# Designing a nanobody against a bacterial anti-sigma factor antagonist

Target, the anti-sigma factor antagonist: MLDIRLGENGEVVLSGRLDAVQAAKVQGFLDGLAEPRVMDFKELEYISSAGLGVLLKTQKRIAANGALKLINVSKHIGDVFNYSGLDQIFDIELMDT

Starting nanobody, numbered sequentially along its chain: QVQLVESGGGSVQAGGSLRLSCVASGDISNIFALGWFRQAPGKEREGVAALFLSVGLTYYADSVKGRFTVSLDNAKNTVYLQMNSLKPEDTALYYCAATTVLTGPGGRDFYERYWGQGTQVTVSA

Predicted starting complex, target first:
């Protein structure tokens, strides 16, 4: 199960599991935004390689406007970004301890 | 398992060019990303350039944009780093890196990073 919405400050808020089944829904939501800039991962429990592909495709679309900023990224999701090399592309803020 | 073997390093004067090669072998069908890192003495290893194969996105560190080009020859399973307009600050040990992804039981992805042994690039003033 996955929820995606805009927060009070225009950030994209993800909750639940961004797996292969949910990837198309998330891509559709992001494609509807002209310039997504900040994504909040506080309630995101899991992201698959298909989910990473959604983020990469969105980054490619908005590249002229700088890196997507990902906030409240948990340790284990941050490790996924590190192992995949995506920490080179995105502006990642790990969740405060 | 993935094996990475770099070549093409060497010494060059500032303004010169080098092309690094990295041949990937083993279980290469699940590679998600291929790229280059470098580490200068006393510094942290840093990303230089990468290919993210699922979407065809290339990444370059700001310090190398416009001077370095990463490319892939699928027929030879070889990633290249063309390094032009080299500067003394480009001096480092350059590593090829690959990230694989496997989907396991329950649909859970497992990532693994593989490194080559590195090839030295030295740029003299």
């Amino acid at each position: 199960m996955l929820d995606i919405r805009l927060g009070e400050n225009g950030e994209v808020v993800l909750s639940g599991r961004l797996d292969a089944v949910q990837a198309a829904k998330v891509q559709g939501f992001l494609d509807g935004l002209a310039e997504p800039r900040v994504m909040d991962f506080k309630e995101l429990e899991y992201i698959s390689s298909a989910g990473l592909g959604v983020l990469l495709k969105t980054q490619k679309r908005i590249a002229a406007n700088g890196a997507l900023k990902l906030i409240n990224v948990s340790k284990h999701i941050g490790d996924v970004f590190n192992y995949s090399g995506l920490d080179q592309i995105f502006d990642i803020e790990l969740m405060d301890t | 398992q993935v094996q990475l073997v770099e070549s093409g390093g060497g010494s060059v004067q500032a303004g010169g060019s080098l092309r690094l090669s990295c041949v990937a072998s083993g279980d290469i069908s699940n590679i998600f990303a291929l790229g280059w890192f470098r580490q200068a003495p006393g510094k942290e290893r840093e990303g230089v350039a990468a290919l993210f194969l699922s979407v065809g996105l290339t990444y370059y560190a700001d310090s190398v944009k416009g001077r370095f080009t990463v490319s892939l020859d699928n027929a030879k399973n070889t990633v290249y780093l063309q390094m032009n307009s080299l500067k003394p600050e480009d001096t480092a040990l350059y590593y090829c890196a690959a990230t694989t992804v496997l989907t396991g039981p329950g649909g859970r992805d497992f990532y693994e990073r593989y490194w080559g042994q590195g090839t030295q690039v030295t740029v003299s003033a």

All structures here are computer models, and all binding effects are predicted from them rather than measured.

## 1. p.Thr99Ser and p.Tyr111Phe

The mutant bearing p.Thr99Ser and p.Tyr111Phe, both in CDR3, likely forms a tighter complex than the starting nanobody. Ser99 still rests against target Ser84 and adds a hydrogen bond to its backbone. Phe111 keeps the tyrosine's contacts with target Leu52, Val80, Tyr83 and Ser84, and also reaches Ser49. This largely nonpolar patch may favor a ring with no hydroxyl to bury, though either mutation could explain the gain. The mutant becomes the working design.

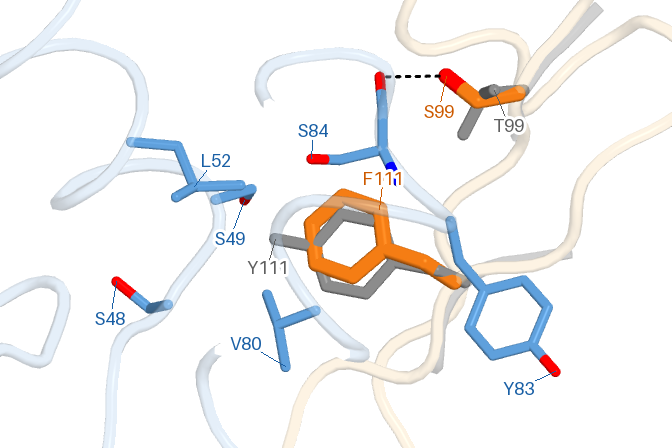
Binder mutations p.Thr99Ser and p.Tyr111Phe, with old side chains gray, new ones orange, and target residues, including Leu52, Val80, Tyr83 and Ser84, blue. Here and below, any dashes link polar atoms that lie close in one sampled model; the discussion ignores those that don't recur across predictions.

## 2. p.Glu112Leu and p.Arg113Leu

Once p.Glu112Leu and p.Arg113Leu are made in CDR3, the predicted interaction is about as strong as before. Position 112 only grazes target Tyr83 with either side chain. Leu113 gives up the arginine's packing on Tyr83 and its hydrogen bond to the target's Asn82 backbone, while binder Ser99 gains a bond to the Tyr83 backbone. The arginine's contacts seem replaceable, and the working design is unchanged.

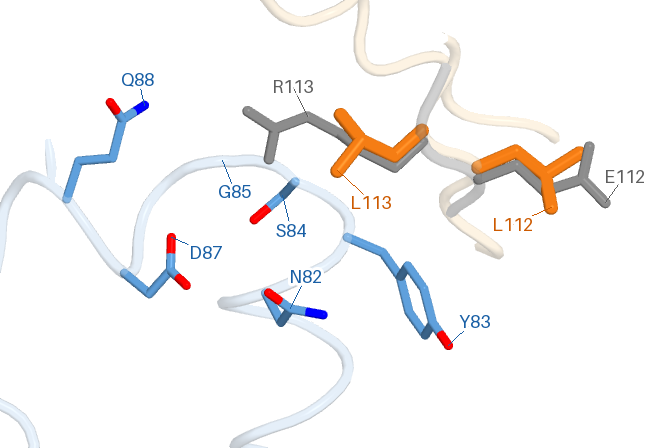
p.Glu112Leu and p.Arg113Leu beside target Asn82 and Tyr83.

## 3. p.Ala33Leu and p.Phe111Tyr

The effect of p.Ala33Leu with p.Phe111Tyr is to reduce predicted binding sharply. No reliable arrangement of the complex emerges, so there are no new contacts to read. Ala33, in CDR1, lies at the edge of target Ser84, where leucine may be too bulky, and Tyr111 returns a hydroxyl to the nonpolar patch. Neither mutation is kept.

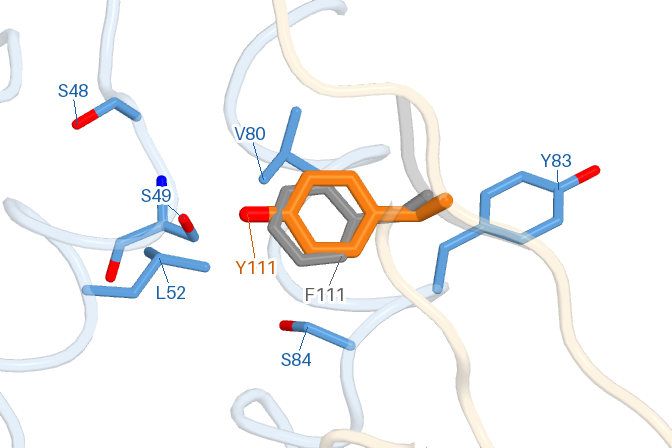
p.Phe111Tyr among target Leu52, Val80, Tyr83 and Ser84.

## 4. p.Phe52Ser and p.Arg113Tyr

For the p.Phe52Ser and p.Arg113Tyr mutant, the computed verdict is strongly detrimental. The model cannot place it with confidence. In the working design, Phe52 of CDR2 covers target Leu56, Gly85, Leu86 and Ile89, a hydrophobic surface that serine is too small and polar to fill. Since position 113 tolerates leucine in mutant 2, the lost ring is the likelier cause. Both mutations are dropped.

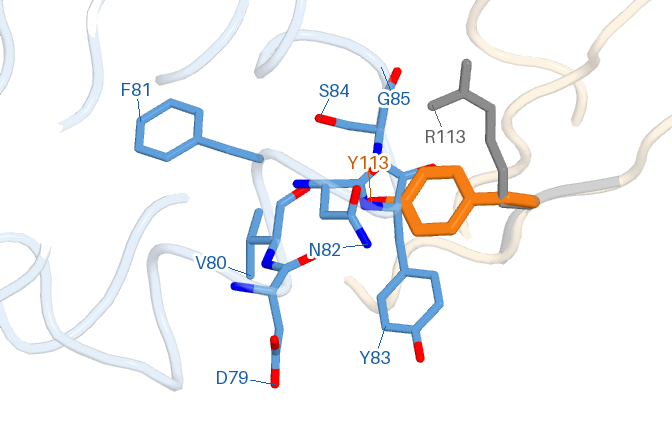
p.Arg113Tyr, laid onto the working design's pose, near target Asn82 and Tyr83.

## 5. p.Thr100Val and p.Arg108Thr

With p.Thr100Val and p.Arg108Thr in CDR3, the complex is likely no different in strength. Position 100 has no lasting target contact before or after. Thr108 packs on target Tyr46 as arginine does, and removes a positive charge from beside target Arg17. The lack of benefit suggests that this repulsion costs little. The working design stands.

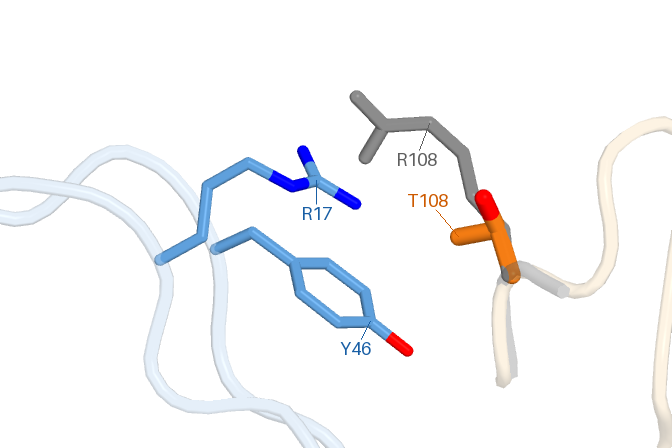
p.Arg108Thr beside target Arg17 and Tyr46.

## 6. p.Phe52Tyr and p.Leu57Phe

Once p.Phe52Tyr and p.Leu57Phe are introduced into CDR2, the modelled interaction is strengthened. Tyr52 retains the packing on target Leu56, Gly85, Leu86 and Ile89 and adds a hydrogen bond to the Gly85 backbone. Leu57 contacts target Leu56 and Lys60, whereas the broader Phe57 also reaches Gln59 and Ile89. Either the new bond or the wider coverage could help. Both mutations enter the working design.

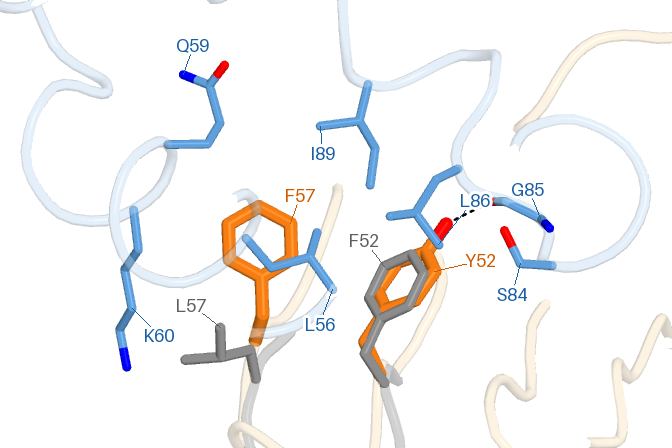
p.Phe52Tyr and p.Leu57Phe against target Leu56, Gln59, Lys60, Gly85 and Ile89.

## 7. p.Tyr52Phe and p.Gly56Ala

Together, p.Tyr52Phe and p.Gly56Ala essentially leave predicted binding as it is. Phe52 preserves the packing but loses the hydrogen bond to target Gly85, while the backbone of Ala56, also in CDR2, forms one with target Lys60. Either these changes offset each other, or the ring at 52 matters more than its hydroxyl. The working design keeps Tyr52 and Gly56.

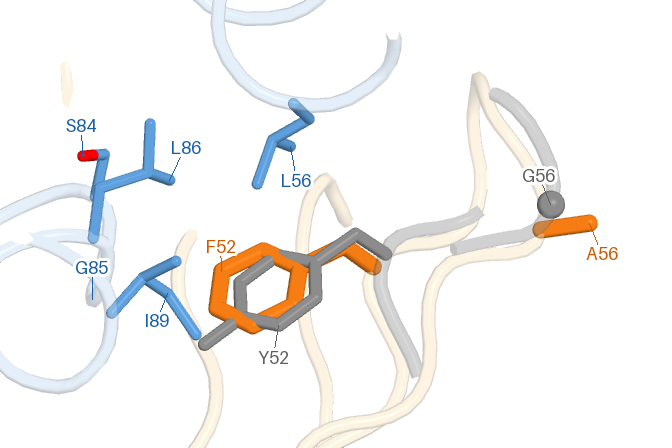
p.Tyr52Phe and p.Gly56Ala, with target Leu56, Gly85, Leu86 and Ile89.

## 8. p.Thr100Val and p.Gly106Ser

The p.Thr100Val and p.Gly106Ser mutant receives a beneficial prediction. Contacts do not explain it, since neither CDR3 position steadily touches the target before or after. Replacing a flexible glycine might restrain the loop, and Val100 brings no gain with its partner in mutant 5, but neither mutation is tested alone. Both are carried forward.

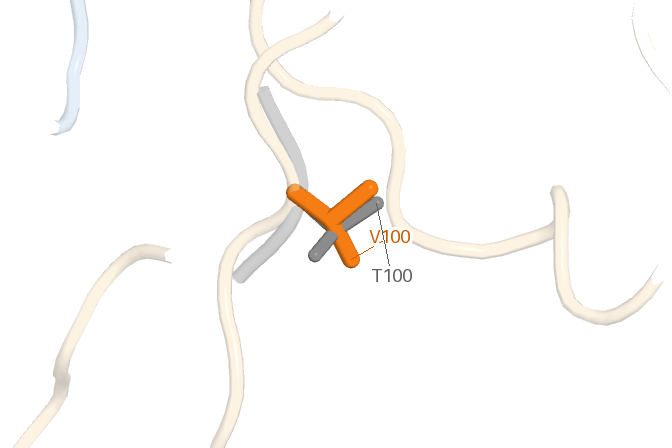
p.Thr100Val, with no target residue close enough to be drawn.

## 9. p.Tyr52His and p.Val101Leu

The complex formed by the binder bearing p.Tyr52His and p.Val101Leu is likely far looser. Its geometry is too uncertain to inspect. In the working design, Tyr52 hydrogen-bonds to target Gln88 as well as Gly85, and CDR3 Val101 rests on target Ser49. The smaller, more polar histidine may cover the hydrophobic surface poorly, or leucine may crowd Ser49. Neither is adopted.

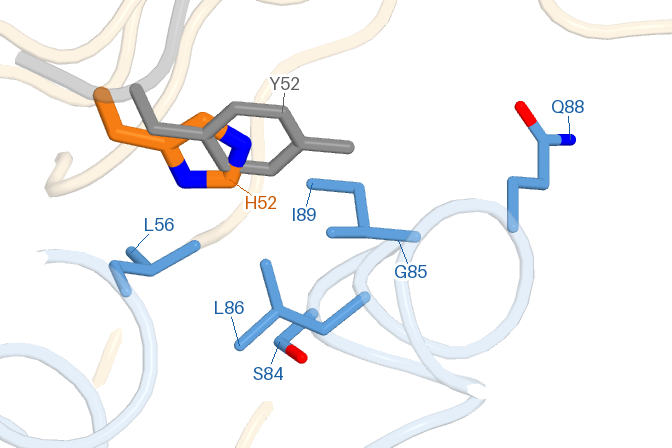
p.Tyr52His near target Leu56, Gly85, Leu86, Gln88 and Ile89.

## 10. p.Arg108Trp and p.Phe111Tyr

Once p.Arg108Trp and p.Phe111Tyr are made, the predicted interaction is severely undermined. Trp108 packs on target Arg17 and Tyr46 and removes the charge repulsion, which looks harmless. Tyr111 loses the contact with target Ser49. Its recurrence from mutant 3 casts suspicion on the hydroxyl, although the bulky tryptophan may contribute. The working design stays as it is.

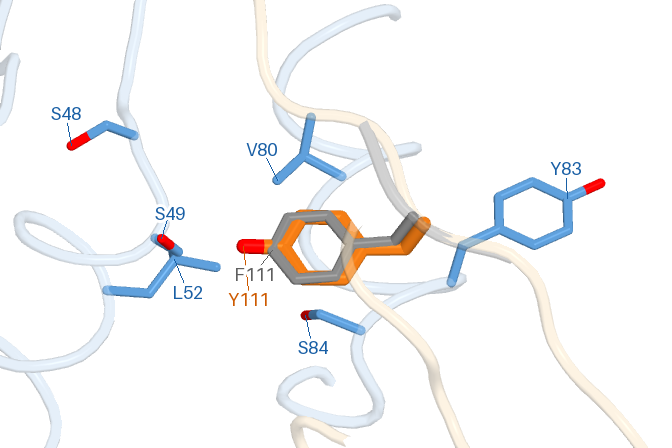
p.Phe111Tyr with target Ser49, Leu52, Val80, Tyr83 and Ser84.

## 11. p.Ser54His and p.Asp109Glu

What p.Ser54His and p.Asp109Glu do is leave expected binding about level. Ser54 of CDR2 only brushes target Gly53, and histidine makes no stable contact. In CDR3, Glu109 reproduces the aspartate's network: a backbone hydrogen bond to target Tyr46, packing on Ser48, and bonds to the backbone and side chain of Ser49. Either length of acid appears to fit. The working design is retained.

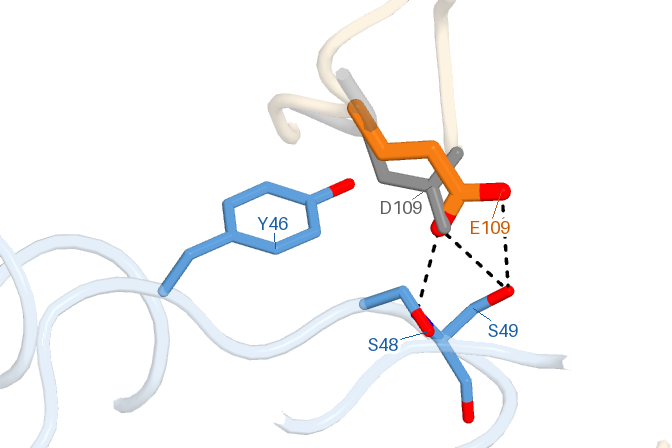
p.Asp109Glu beside target Tyr46, Ser48 and Ser49.

## 12. p.Tyr52Arg and p.Glu112Lys

For p.Tyr52Arg with p.Glu112Lys, the modelled verdict is highly unfavorable. The binder finds no dependable position on the target. Arginine would bring a charge against target Leu56, Leu86 and Ile89, where burial is costly. Reversing the charge at peripheral position 112 may add to the loss. Both mutations are discarded.

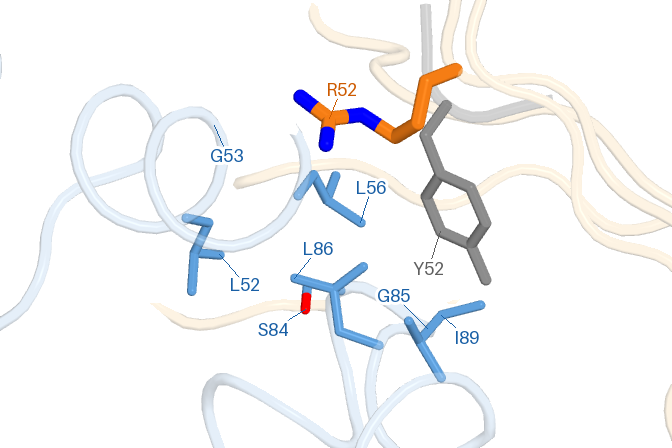
p.Tyr52Arg, laid onto the working design's pose, near target Leu56, Leu86 and Ile89.

## 13. p.Ser54Leu and p.Phe111Asn

The mutant carrying p.Ser54Leu and p.Phe111Asn likely binds much more loosely. Leu54 remains marginal, just skimming target Ser49. Asn111 stays on target Tyr83 and hydrogen-bonds to Ser84, but loses Ser49, Leu52 and Val80. Binder Phe32 also shifts from target Leu86 to Leu56. A new polar bond apparently cannot replace the ring's hydrophobic packing, and the mutant is set aside.

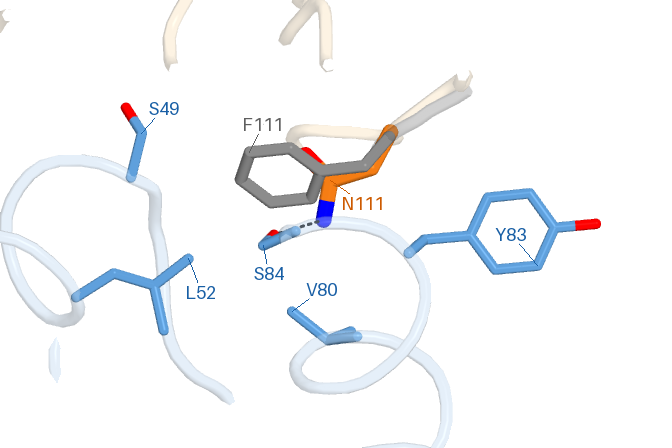
p.Phe111Asn among target Ser49, Leu52, Val80, Tyr83 and Ser84.

## 14. p.Val101Asn and p.Asp109Arg

Once p.Val101Asn and p.Asp109Arg are in place, the computed interaction is greatly weakened. No trustworthy model of the complex results. Both original residues meet target Ser49. Arginine's side chain cannot accept hydrogen bonds as a carboxylate does, and asparagine makes a nonpolar contact polar, so either could disrupt this site. The working design keeps Val101 and Asp109.

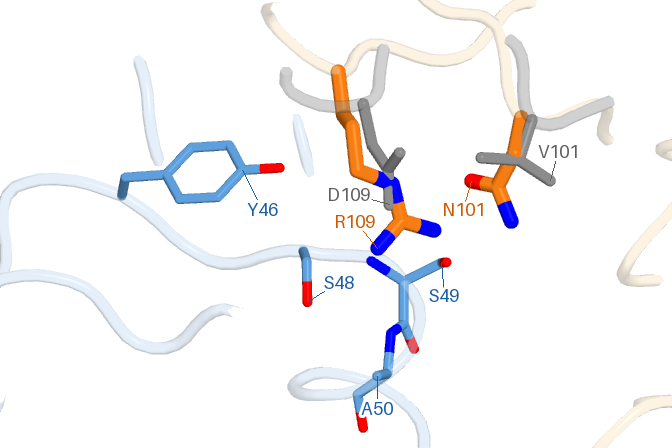
p.Val101Asn and p.Asp109Arg, laid onto the working design's pose, near target Tyr46, Ser48 and Ser49.

## 15. p.Ser99Ile and p.Glu112Lys

The net effect of p.Ser99Ile and p.Glu112Lys is to reduce predicted binding. Ile99 still touches target Ser84 but has no hydroxyl to bond to its backbone, and binder Tyr52 stops packing on target Gly85. Lys112 loses a faint contact with target Tyr83. Position 99 seems to suit a small polar residue, though the lysine may share responsibility. Neither is kept.

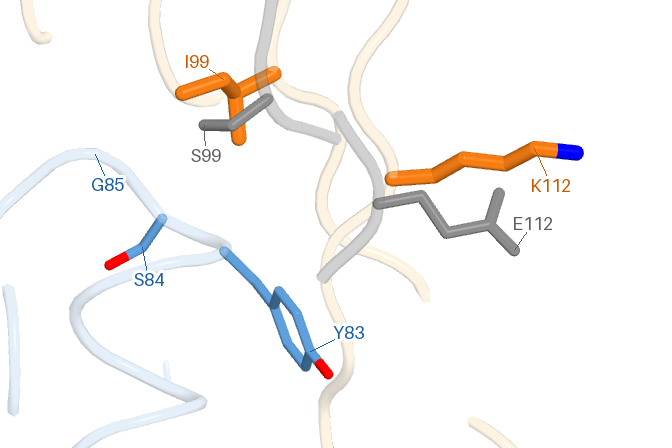
p.Ser99Ile and p.Glu112Lys near target Tyr83, Ser84 and Gly85.

## 16. p.Ala50Ser and p.Tyr59Asn

The p.Ala50Ser and p.Tyr59Asn mutant is predicted to be detrimental. In CDR2, Tyr59 spans target Gln88 and Ile89, whereas the shorter asparagine reaches only Ile89. Ser50 loses alanine's slight touch on Gln88. Binder Tyr52 also loses its bond to Gln88, and Phe57 its contact with target Gln59, although framework Phe37 now meets Gln88. The ring at 59 may support its neighbors. The working design is unchanged.

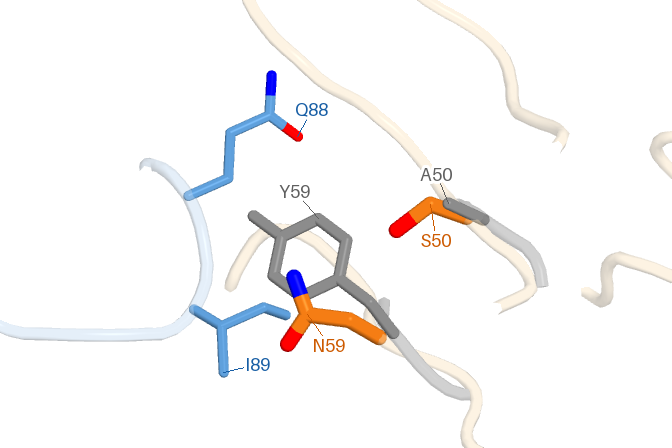
p.Ala50Ser and p.Tyr59Asn beside target Gln88 and Ile89.

## 17. p.Ala33Asn and p.Val55Ser

With p.Ala33Asn and p.Val55Ser, the complex is likely looser. Asn33 gains a hydrogen bond to the target's Ser84 backbone, while binder Arg113 loses its bond to Asn82. In CDR2, Val55 lies along a target helix at Gly53, Leu56 and Lys57, and serine retains only Leu56. The lost packing plausibly outweighs the added bond. Both mutations are left behind.

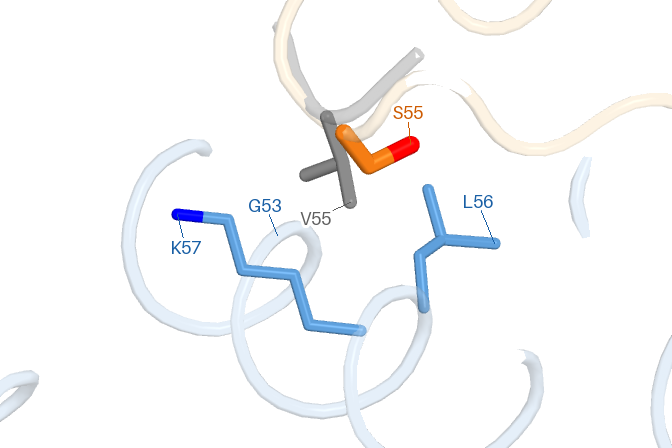
p.Val55Ser against target Gly53, Leu56 and Lys57.

## 18. p.Phe32His and p.Ser54Asn

Once p.Phe32His and p.Ser54Asn are made, the expected interaction is heavily undermined. Phe32 of CDR1 bridges target Ser49, Leu52, Ser84 and Leu86. Histidine keeps only Ser84, adding a hydrogen bond to its backbone, and binder Tyr52 loses its bond to target Gln88. Asn54 has no persistent contact, so uncovering the two leucines is the more probable cause. The mutant is not carried forward.

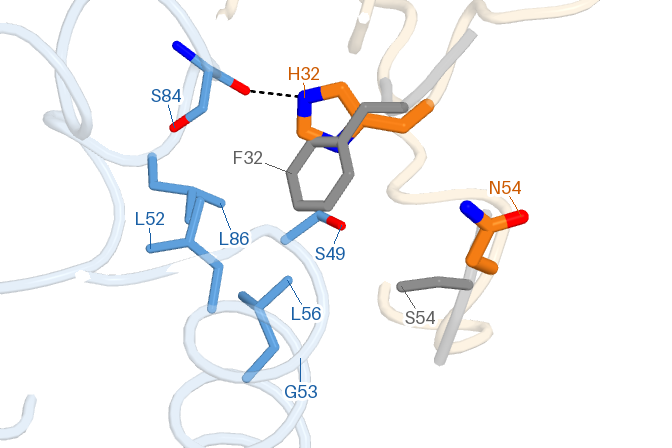
p.Phe32His and p.Ser54Asn, with target Ser49, Leu52, Gly53, Ser84 and Leu86.

## 19. p.Tyr52Phe and p.Phe111Tyr

What p.Tyr52Phe and p.Phe111Tyr do is cut predicted binding steeply. Phe52 keeps its packing but loses the hydrogen bonds to target Gly85 and Gln88, and Tyr111 again loses target Ser49. Phe52 is tolerated in mutant 7, whereas every return to Tyr111 accompanies a large loss. The hydroxyl at 111 is therefore the leading suspect, though the small change in contacts hardly explains so large an effect. The working design stands.

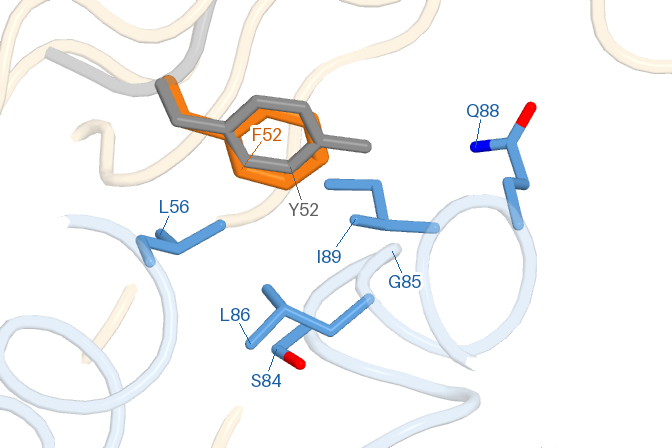
p.Tyr52Phe near target Leu56, Gly85, Leu86, Gln88 and Ile89.

## The final design and what the target favors

The best design is mutant 8, which carries p.Phe52Tyr, p.Leu57Phe, p.Thr99Ser, p.Thr100Val, p.Gly106Ser and p.Tyr111Phe. It is predicted to bind far better than the starting nanobody, with a confidently modelled interface.

Final sequence: QVQLVESGGGSVQAGGSLRLSCVASGDISNIFALGWFRQAPGKEREGVAALYLSVGFTYYADSVKGRFTVSLDNAKNTVYLQMNSLKPEDTALYYCAASVVLTGPSGRDFFERYWGQGTQVTVSA

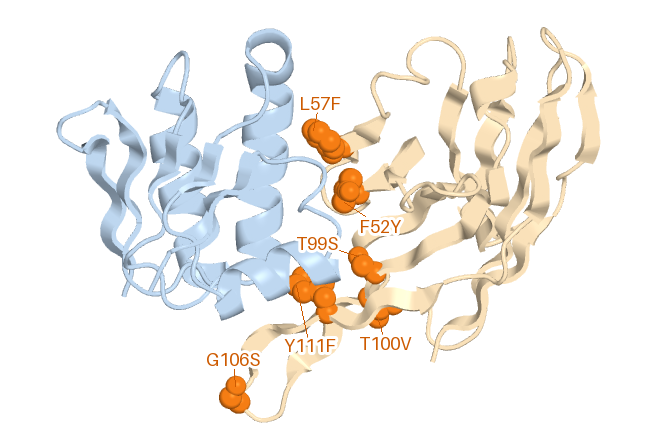
The final complex, with the target pale blue, the binder pale orange, and side chains that differ from the start as orange spheres.

The predictions favor aromatic cover for the target's hydrophobic surface. Binder Phe111 fits against target Leu52, Val80 and Tyr83, and Phe32 against Leu52 and Leu86. Tyrosine or phenylalanine at binder position 52 covers target Leu56, Leu86 and Ile89, with binder Val55, Phe57 and Tyr59 extending the packing.

Around this core, they favor a small hydrogen-bond donor at binder position 99 for the target's Ser84 backbone, and aspartate or glutamate at 109, with Val101 nearby, for target Ser49. Binder positions 54, 108, 112 and 113 each accept at least one quite different side chain.

Because the mutations come in pairs, individual effects remain inferences. Still, the predictions argue against tyrosine at 111, serine, histidine or arginine at 52, and a positive charge at 109. They also disfavor exchanging the packing at 32, 55, 59 or 111 for smaller polar residues, even when a hydrogen bond is gained.